Q: The target is polyguluronate lyase, possibly a single domain of it: MTLTRKRGLTAALTATALLVGSMVVGGSGAAAAEPCDYPAQQLDLTDWKVTLPIGSSGKPSEIEQPALDTFATAPWFQVNAKCTGVQFRAAVNGVTTSGSGYPRSELREMTDGGEEKASWSATSGTHTMVFREAFNHLPEVKPHLVGAQIHDGDDDVTVFRLEGTSLYITKGDDTHHKLVTSDYKLNTVFEGKFVVSGGKIKVYYNGVLQTTISHTSSGNYFKAGAYTQANCSNSSPCSSSNYGQVSLYKLQVTHS

The starting nanobody, numbered sequentially along its chain, is: QVQLVEYGGGSVQAGGYLRLSCVASGSNFSDDLMGWYRQAPGKERELVASILGGLSPVYADSVKGRFTISRDNAKNTVYLQMNSLKPEDTAVYYCAAREWKEPDIYYWGQGTQVTVSS

Predicted structure:
Amino acid sequence: MTLTRKRGLTAALTATALLVGSMVVGGSGAAAAEPCDYPAQQLDLTDWKVTLPIGSSGKPSEIEQPALDTFATAPWFQVNAKCTGVQFRAAVNGVTTSGSGYPRSELREMTDGGEEKASWSATSGTHTMVFREAFNHLPEVKPHLVGAQIHDGDDDVTVFRLEGTSLYITKGDDTHHKLVTSDYKLNTVFEGKFVVSGGKIKVYYNGVLQTTISHTSSGNYFKAGAYTQANCSNSSPCSSSNYGQVSLYKLQVTHS
Amino acid sequence: QVQLVEYGGGSVQAGGYLRLSCVASGSNFSDDLMGWYRQAPGKERELVASILGGLSPVYADSVKGRFTISRDNAKNTVYLQMNSLKPEDTAVYYCAAREWKEPDIYYWGQGTQVTVSS
């Protein structure tokens, strides 16, 4: 019987040794036991990804599950100093997507444990996002910041937009569709809610219906975080000290 | 089972006052919406006032400066102090609550009648 097992064990051991060199064991632990280390300990981010204002021009960094569960990057995406929520910051000199001239640190709704992009119909079922947030800081010169949105396959549908002290709910390109308040003070926590059913979007501020928007498209999804509505072409200084910031304290999406 | 029970309705002359209370049981709403709605005969139910967790109260324009909502989270109770009452405040007043994680589900009390005579 010839040696059909010619030290092939050596090759198998070599392959096993190569796998040992993998950086598989990063952190260790029970992420749920460390409430202030990662945004995913403060918010349920299972069905989210984040787009950041860093990375390559036209190709901002995006962090998906499962990496998102143990991810933070100061100052753009981190647990706040009080350990009560998550800070989202985007500076006017931040990296942007190819489809926008404005930087973001912003969650995009996913589904299937973060494996698939969310895409739902405005005319089928009920789709709800409730959130509690505060606008913390506005960019200079053009003090405009978006904190939450509904987007479809083509464009933003409706957003919460702060312009100075005026908080608006937008409708498509009508950025002033509904004035919520002209006296918003930075760091004031509020609750926003979108309820989409039967081709209508009901938008609430602190439990009060503000507007109802007709919308019948498919391909919709929620977004929440900081989407700074200024950049280095329309704001100065062009530096990381010039930024929009949102804190997000509660976030829940339901589909029924 | 979640239940909301209103107290303090009744009849009063215009310019008078009433204080409503609503006690919730079966869930804790301390971090959630509690509020008051009213429905006059032949009209839709409308928001009067609401309070969300530790956030500032919200009022309908028709009651601002006259009505004050407050809550006692230890008693799971919301109050409505109604001052300077007018005949148009006549309605059935309903307590409402909504858990923030179930944003589409409102719990309602049975309502309490408020009648303001001129």

A: All structures and outcomes here are computed predictions, untested by experiment.

Q: The first trial is L55N+W100Y. The binder's Leu55, in CDR2, packs against target Val189 and Phe190, and its Trp100, in CDR3, against target Lys250 and Gln252. Is the variant predicted to bind more strongly or more weakly than the parent sequence?

A: More weakly, and the model cannot place it reliably. Both edits give up nonpolar surface, which may cost packing, but their effects cannot be separated.

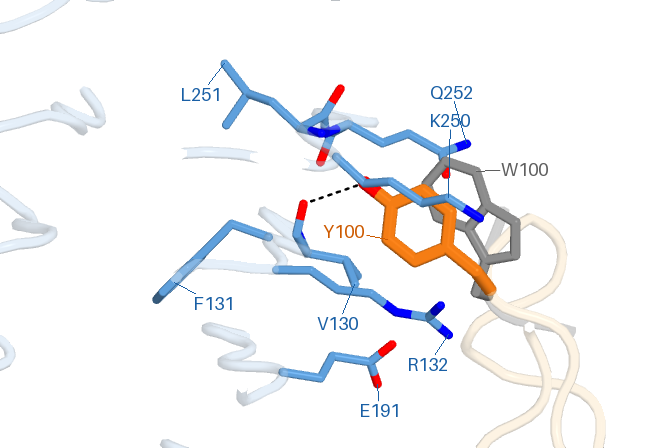
W100Y near target Arg132, Lys250 and Gln252, with the old side chain gray, the new one orange and target residues blue. Dashes in these pictures mark polar contacts in a single prediction; the text counts only contacts that most of the models share.

Q: In D31S+L52F, CDR1's Asp31 starts with salt bridges to target Arg132 and Lys250 and a backbone hydrogen bond to Arg132. CDR2's Leu52 rests against target Glu191 and Asn206. Does the variant retain, exceed or fall short of the parent's predicted binding?

A: It falls short, with no dependable pose. Serine cannot form salt bridges, and phenylalanine may be too bulky; either could be responsible.

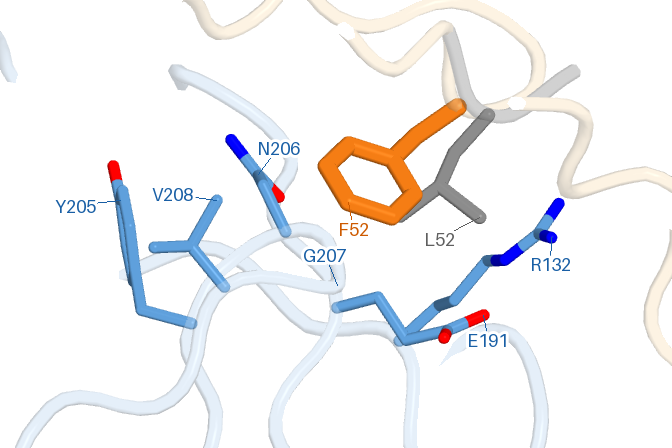
L52F overlaid on the parent's pose, near target Arg132, Glu191 and Asn206.

Q: CDR2's Val58 touches target Val208, while CDR3's Asp104 packs and hydrogen-bonds with target Thr128. Is binding predicted to improve with V58L+D104W?

A: No, it worsens, and the placement is uncertain. Both side chains grow, so crowding is plausible at either site.

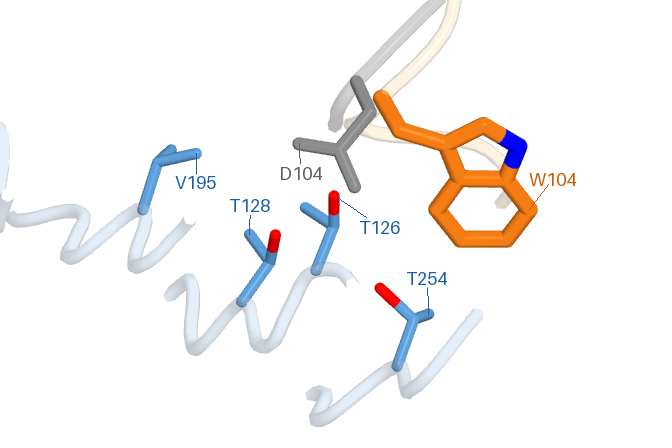
D104W overlaid on the parent's pose, near target Thr128, Val195 and Thr254.

Q: Lys101, in CDR3, only grazes target Gln252. Should K101D count as a predicted gain of binding?

A: No, it loses binding and has no reliable pose. So faint a contact does not explain this; the charge reversal may disturb the loop.

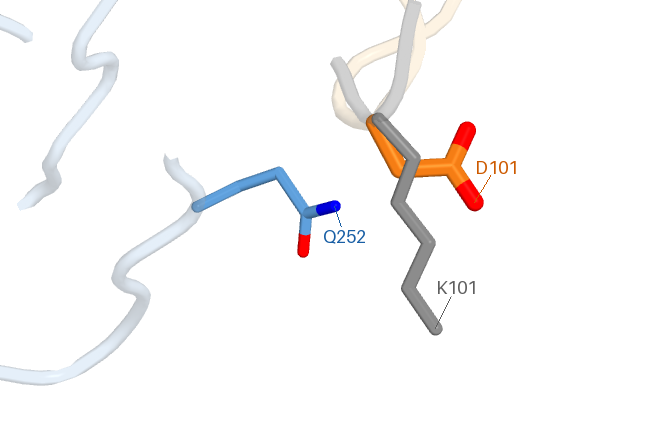
K101D beside target Gln252.

Q: CDR2's Ser50 lightly touches target Asn206, as CDR3's Tyr106 does target Lys193. Is S50Y+Y106V expected to be stronger or weaker?

A: Weaker, with no convincing placement. A tyrosine ring may not fit in serine's space, though neither edit is isolated.

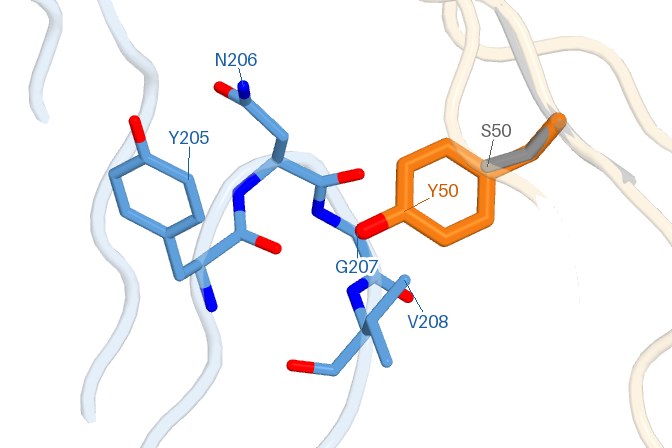
S50Y overlaid on the parent's pose, near target Tyr205 through Val208.

Q: D32Y+K101N changes CDR1's Asp32, which has no stable target contact, and Lys101, at the edge of target Gln252. How does its predicted binding compare with the parent's?

A: It falls short, and the pose is unresolved. Both replacements of Lys101 accompany losses, suggesting that lysine matters, but Tyr32 could be the cause here.

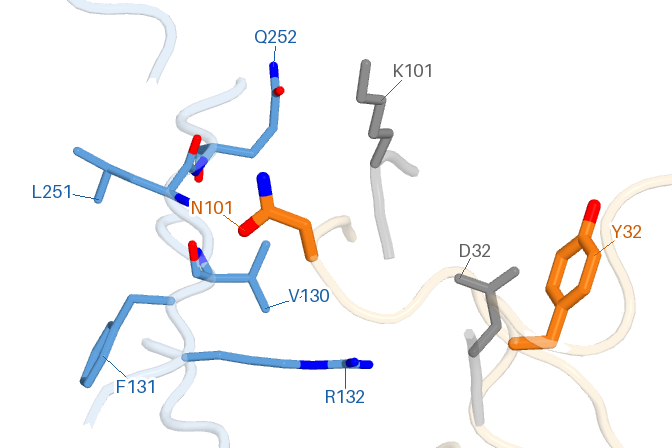
D32Y+K101N overlaid on the parent's pose, near target Arg132 and Gln252.

Q: L55G+Y106Q removes the leucine lying against target Val189 and Phe190 and the tyrosine brushing target Lys193. Is modelled binding better?

A: No, about the same. Gly55 skims target Thr188 and Val189, and Gln106 has no lasting contact. The pose shifts: binder Leu33 and Ser50 engage target Asn206, and Leu52 reaches target Phe190, while Asp31 loses its salt bridge to target Arg132. Gains and losses may cancel.

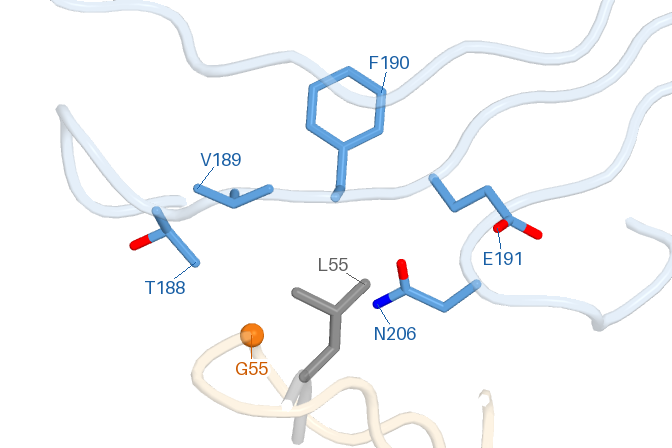
L55G near target Thr188, Val189 and Phe190.

Q: CDR1's Ser27 makes no steady contact, and Asp104 hydrogen-bonds to target Thr128. Is S27D+D104N a predicted gain?

A: Yes, it gains binding and becomes the parent sequence. Asn104 keeps that bond, adds one to target Lys193 and packs against target Val195, although binder Pro103 leaves Thr128. Asp27 stays off the target. The contacts point to Asn104, but this pair alone cannot assign credit.

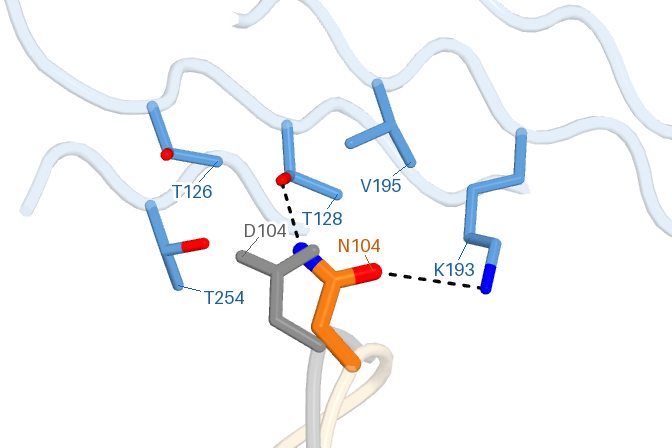
D104N near target Thr128, Lys193 and Val195.

Q: Leu55 still lies against target Val189 and Phe190. Is L55D predicted to be stronger or weaker?

A: Neither, about on par, so the parent stays. Asp55 holds no contact, and binder Leu52 and Lys101 lose theirs with target Asn206 and Gln252. In possible compensation, binder Leu33 and Ser50 engage Asn206, and framework Leu47 meets target Val208.

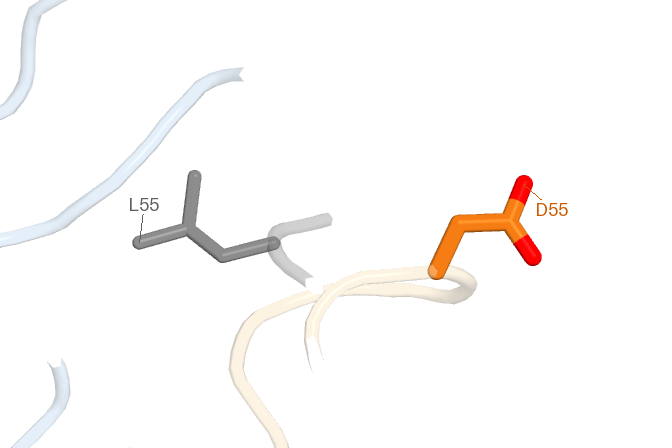
L55D, with the parent overlaid on the variant's pose and no target residue close enough to draw.

Q: CDR2's Pro57 has no persistent contact, and Tyr106 just reaches target Lys193. Does P57I+Y106V retain, exceed or fall short of the parent's computed binding?

A: It exceeds it, and both edits carry forward. Ile57 only brushes target Asn206, and Val106 has no steady contact. Elsewhere, binder Ser50 hydrogen-bonds to Asn206's backbone, Leu33 replaces Leu52 against Asn206, Leu47 meets target Val208, and Leu55 leaves target Val189 and Phe190. Removing proline may let CDR2 resettle, but similar contacts arise with L55D without a gain, so they are an incomplete explanation.

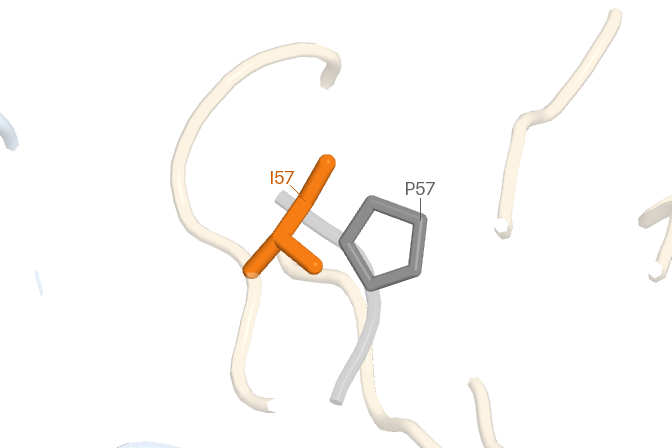
P57I, with no target residue close enough to draw.

Q: With Ser50 bonded to the backbone of target Asn206 and Ile57 grazing that residue, is binding predicted to improve with S50Y+I57L?

A: No, it is far worse, with no trustworthy pose. Both variants carrying Tyr50 lose ground, suggesting that this spot needs a small side chain, although each includes another edit.

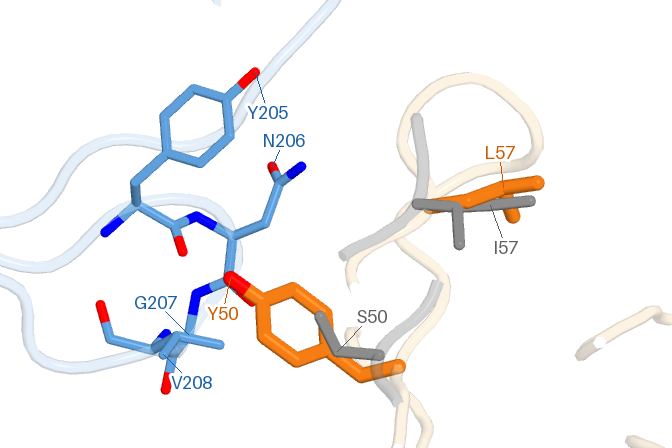
S50Y+I57L overlaid on the parent's pose, near target Tyr205 through Val208.

Q: Asn104 hydrogen-bonds to target Thr128 and Lys193. Should N104D count as a predicted gain?

A: No, it loses binding. Asp104 keeps no steady contact, and binder Trp100 trades its packing and backbone bond with target Gln252 for packing against Glu191. This single edit supports asparagine's role: an amide, able to both donate and accept hydrogen bonds, seems to fit better than a carboxylate, despite the nearby lysine.

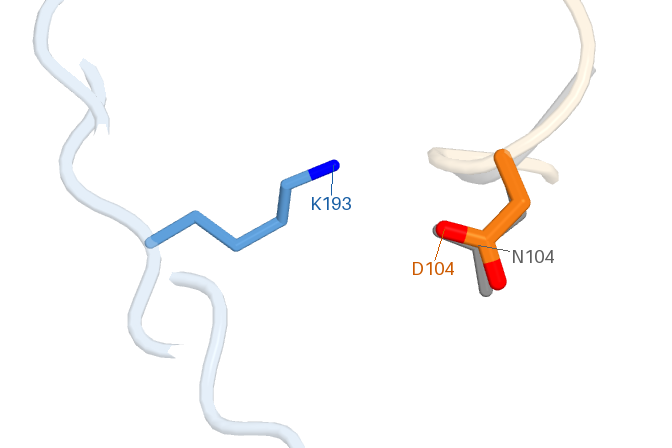
N104D near target Lys193, with the parent overlaid on the variant's pose.

Q: Gly26, in CDR1, has no regular contact with the target. Is G26S predicted to be stronger or weaker?

A: Stronger, and it joins the parent sequence. Ser26 also stays clear of the target, and Asn104 loses its bond to target Thr128, so contacts do not explain the gain. Serine might stiffen the loop.

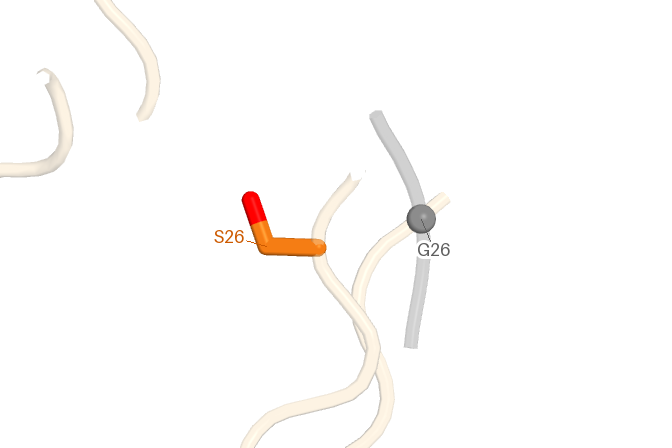
G26S, with no target residue close enough to draw.

Q: In this parent, Leu55 only skims target Thr188. Does L55D retain, exceed or fall short of its predicted binding?

A: It exceeds it and is kept. Asp55 likewise skims Thr188, while binder Leu52 gains packing against target Val189. The same edit is neutral when leucine has packing to lose; with that already gone, a water-friendly side chain may suit the position better.

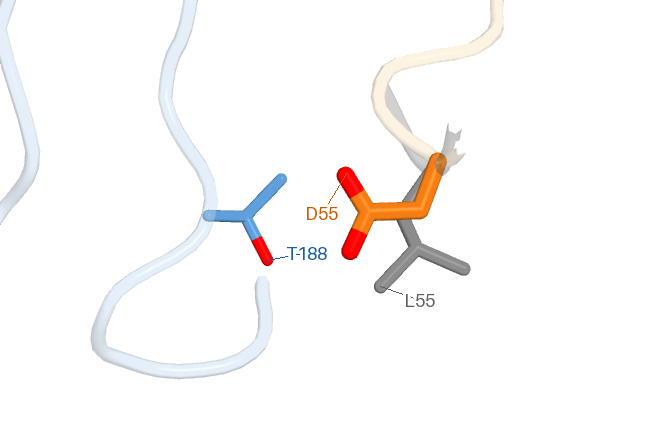
L55D beside target Thr188.

Q: CDR2's Ser56 hydrogen-bonds to the backbone of target Val189, and to target Asn206 through both side chain and backbone. Is modelled binding better with S56G?

A: No, worse, so serine stays. Gly56 makes only glancing contact with those residues. Losing the hydroxyl and adding flexibility probably undoes the bonds.

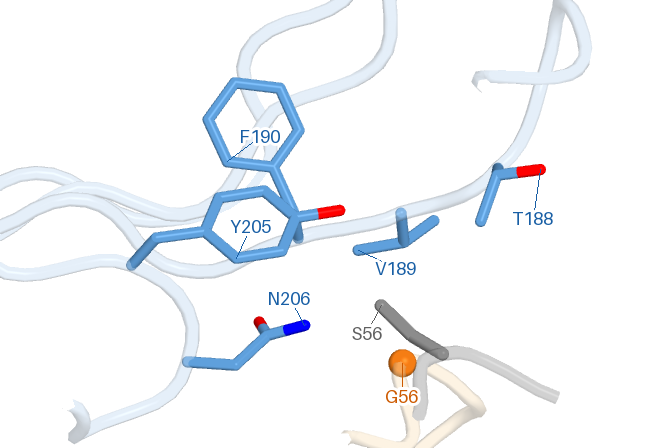
S56G near target Val189 and Asn206.

Q: Which design is best overall?

A: The one carrying G26S+S27D+L55D+P57I+D104N+Y106V. It is predicted to bind far better than the start, with a confidently modelled interface.

Its sequence is: QVQLVEYGGGSVQAGGYLRLSCVASSDNFSDDLMGWYRQAPGKERELVASILGGDSIVYADSVKGRFTISRDNAKNTVYLQMNSLKPEDTAVYYCAAREWKEPNIVYWGQGTQVTVSS

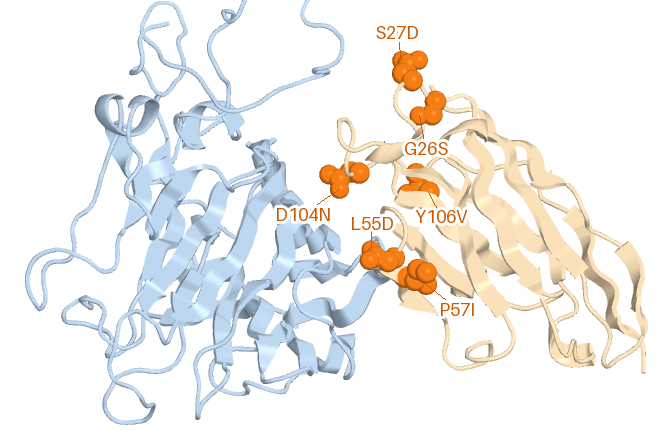
The final complex, with the target pale blue, the binder pale orange and side chains differing from the start as orange spheres.

Q: What does this target want from a binder?

A: On the target's strands, the predictions favor a large aromatic, binder Trp100, lying across target Val130 to Arg132 and Lys250 to Gln252. Complementary charges flank it: binder Asp31 pairs with target Lys250, and Arg98 with target Glu191, despite sitting near the like-charged Arg132. Target Lys193 bonds to binder Pro103's backbone and to Asn104, where the neutral amide is preferred over aspartate.

At the target's loops, they favor small hydroxyl side chains, binder Ser50 and Ser56, bonding to target Asn206 and, for Ser56, Val189. Aliphatic residues pack around these: binder Leu33 against Asn206, Leu52 against target Val189 to Glu191, and Leu47 and Val58 against target Val208. Binder position 55 can be acidic once its packing is gone.

The predictions argue against glycine at binder position 56 and aspartate at 101 or 104. Less certainly, since these edits come in pairs, they disfavor extra bulk at 50, 52, 58 or 104, and replacing Asp31 or Trp100.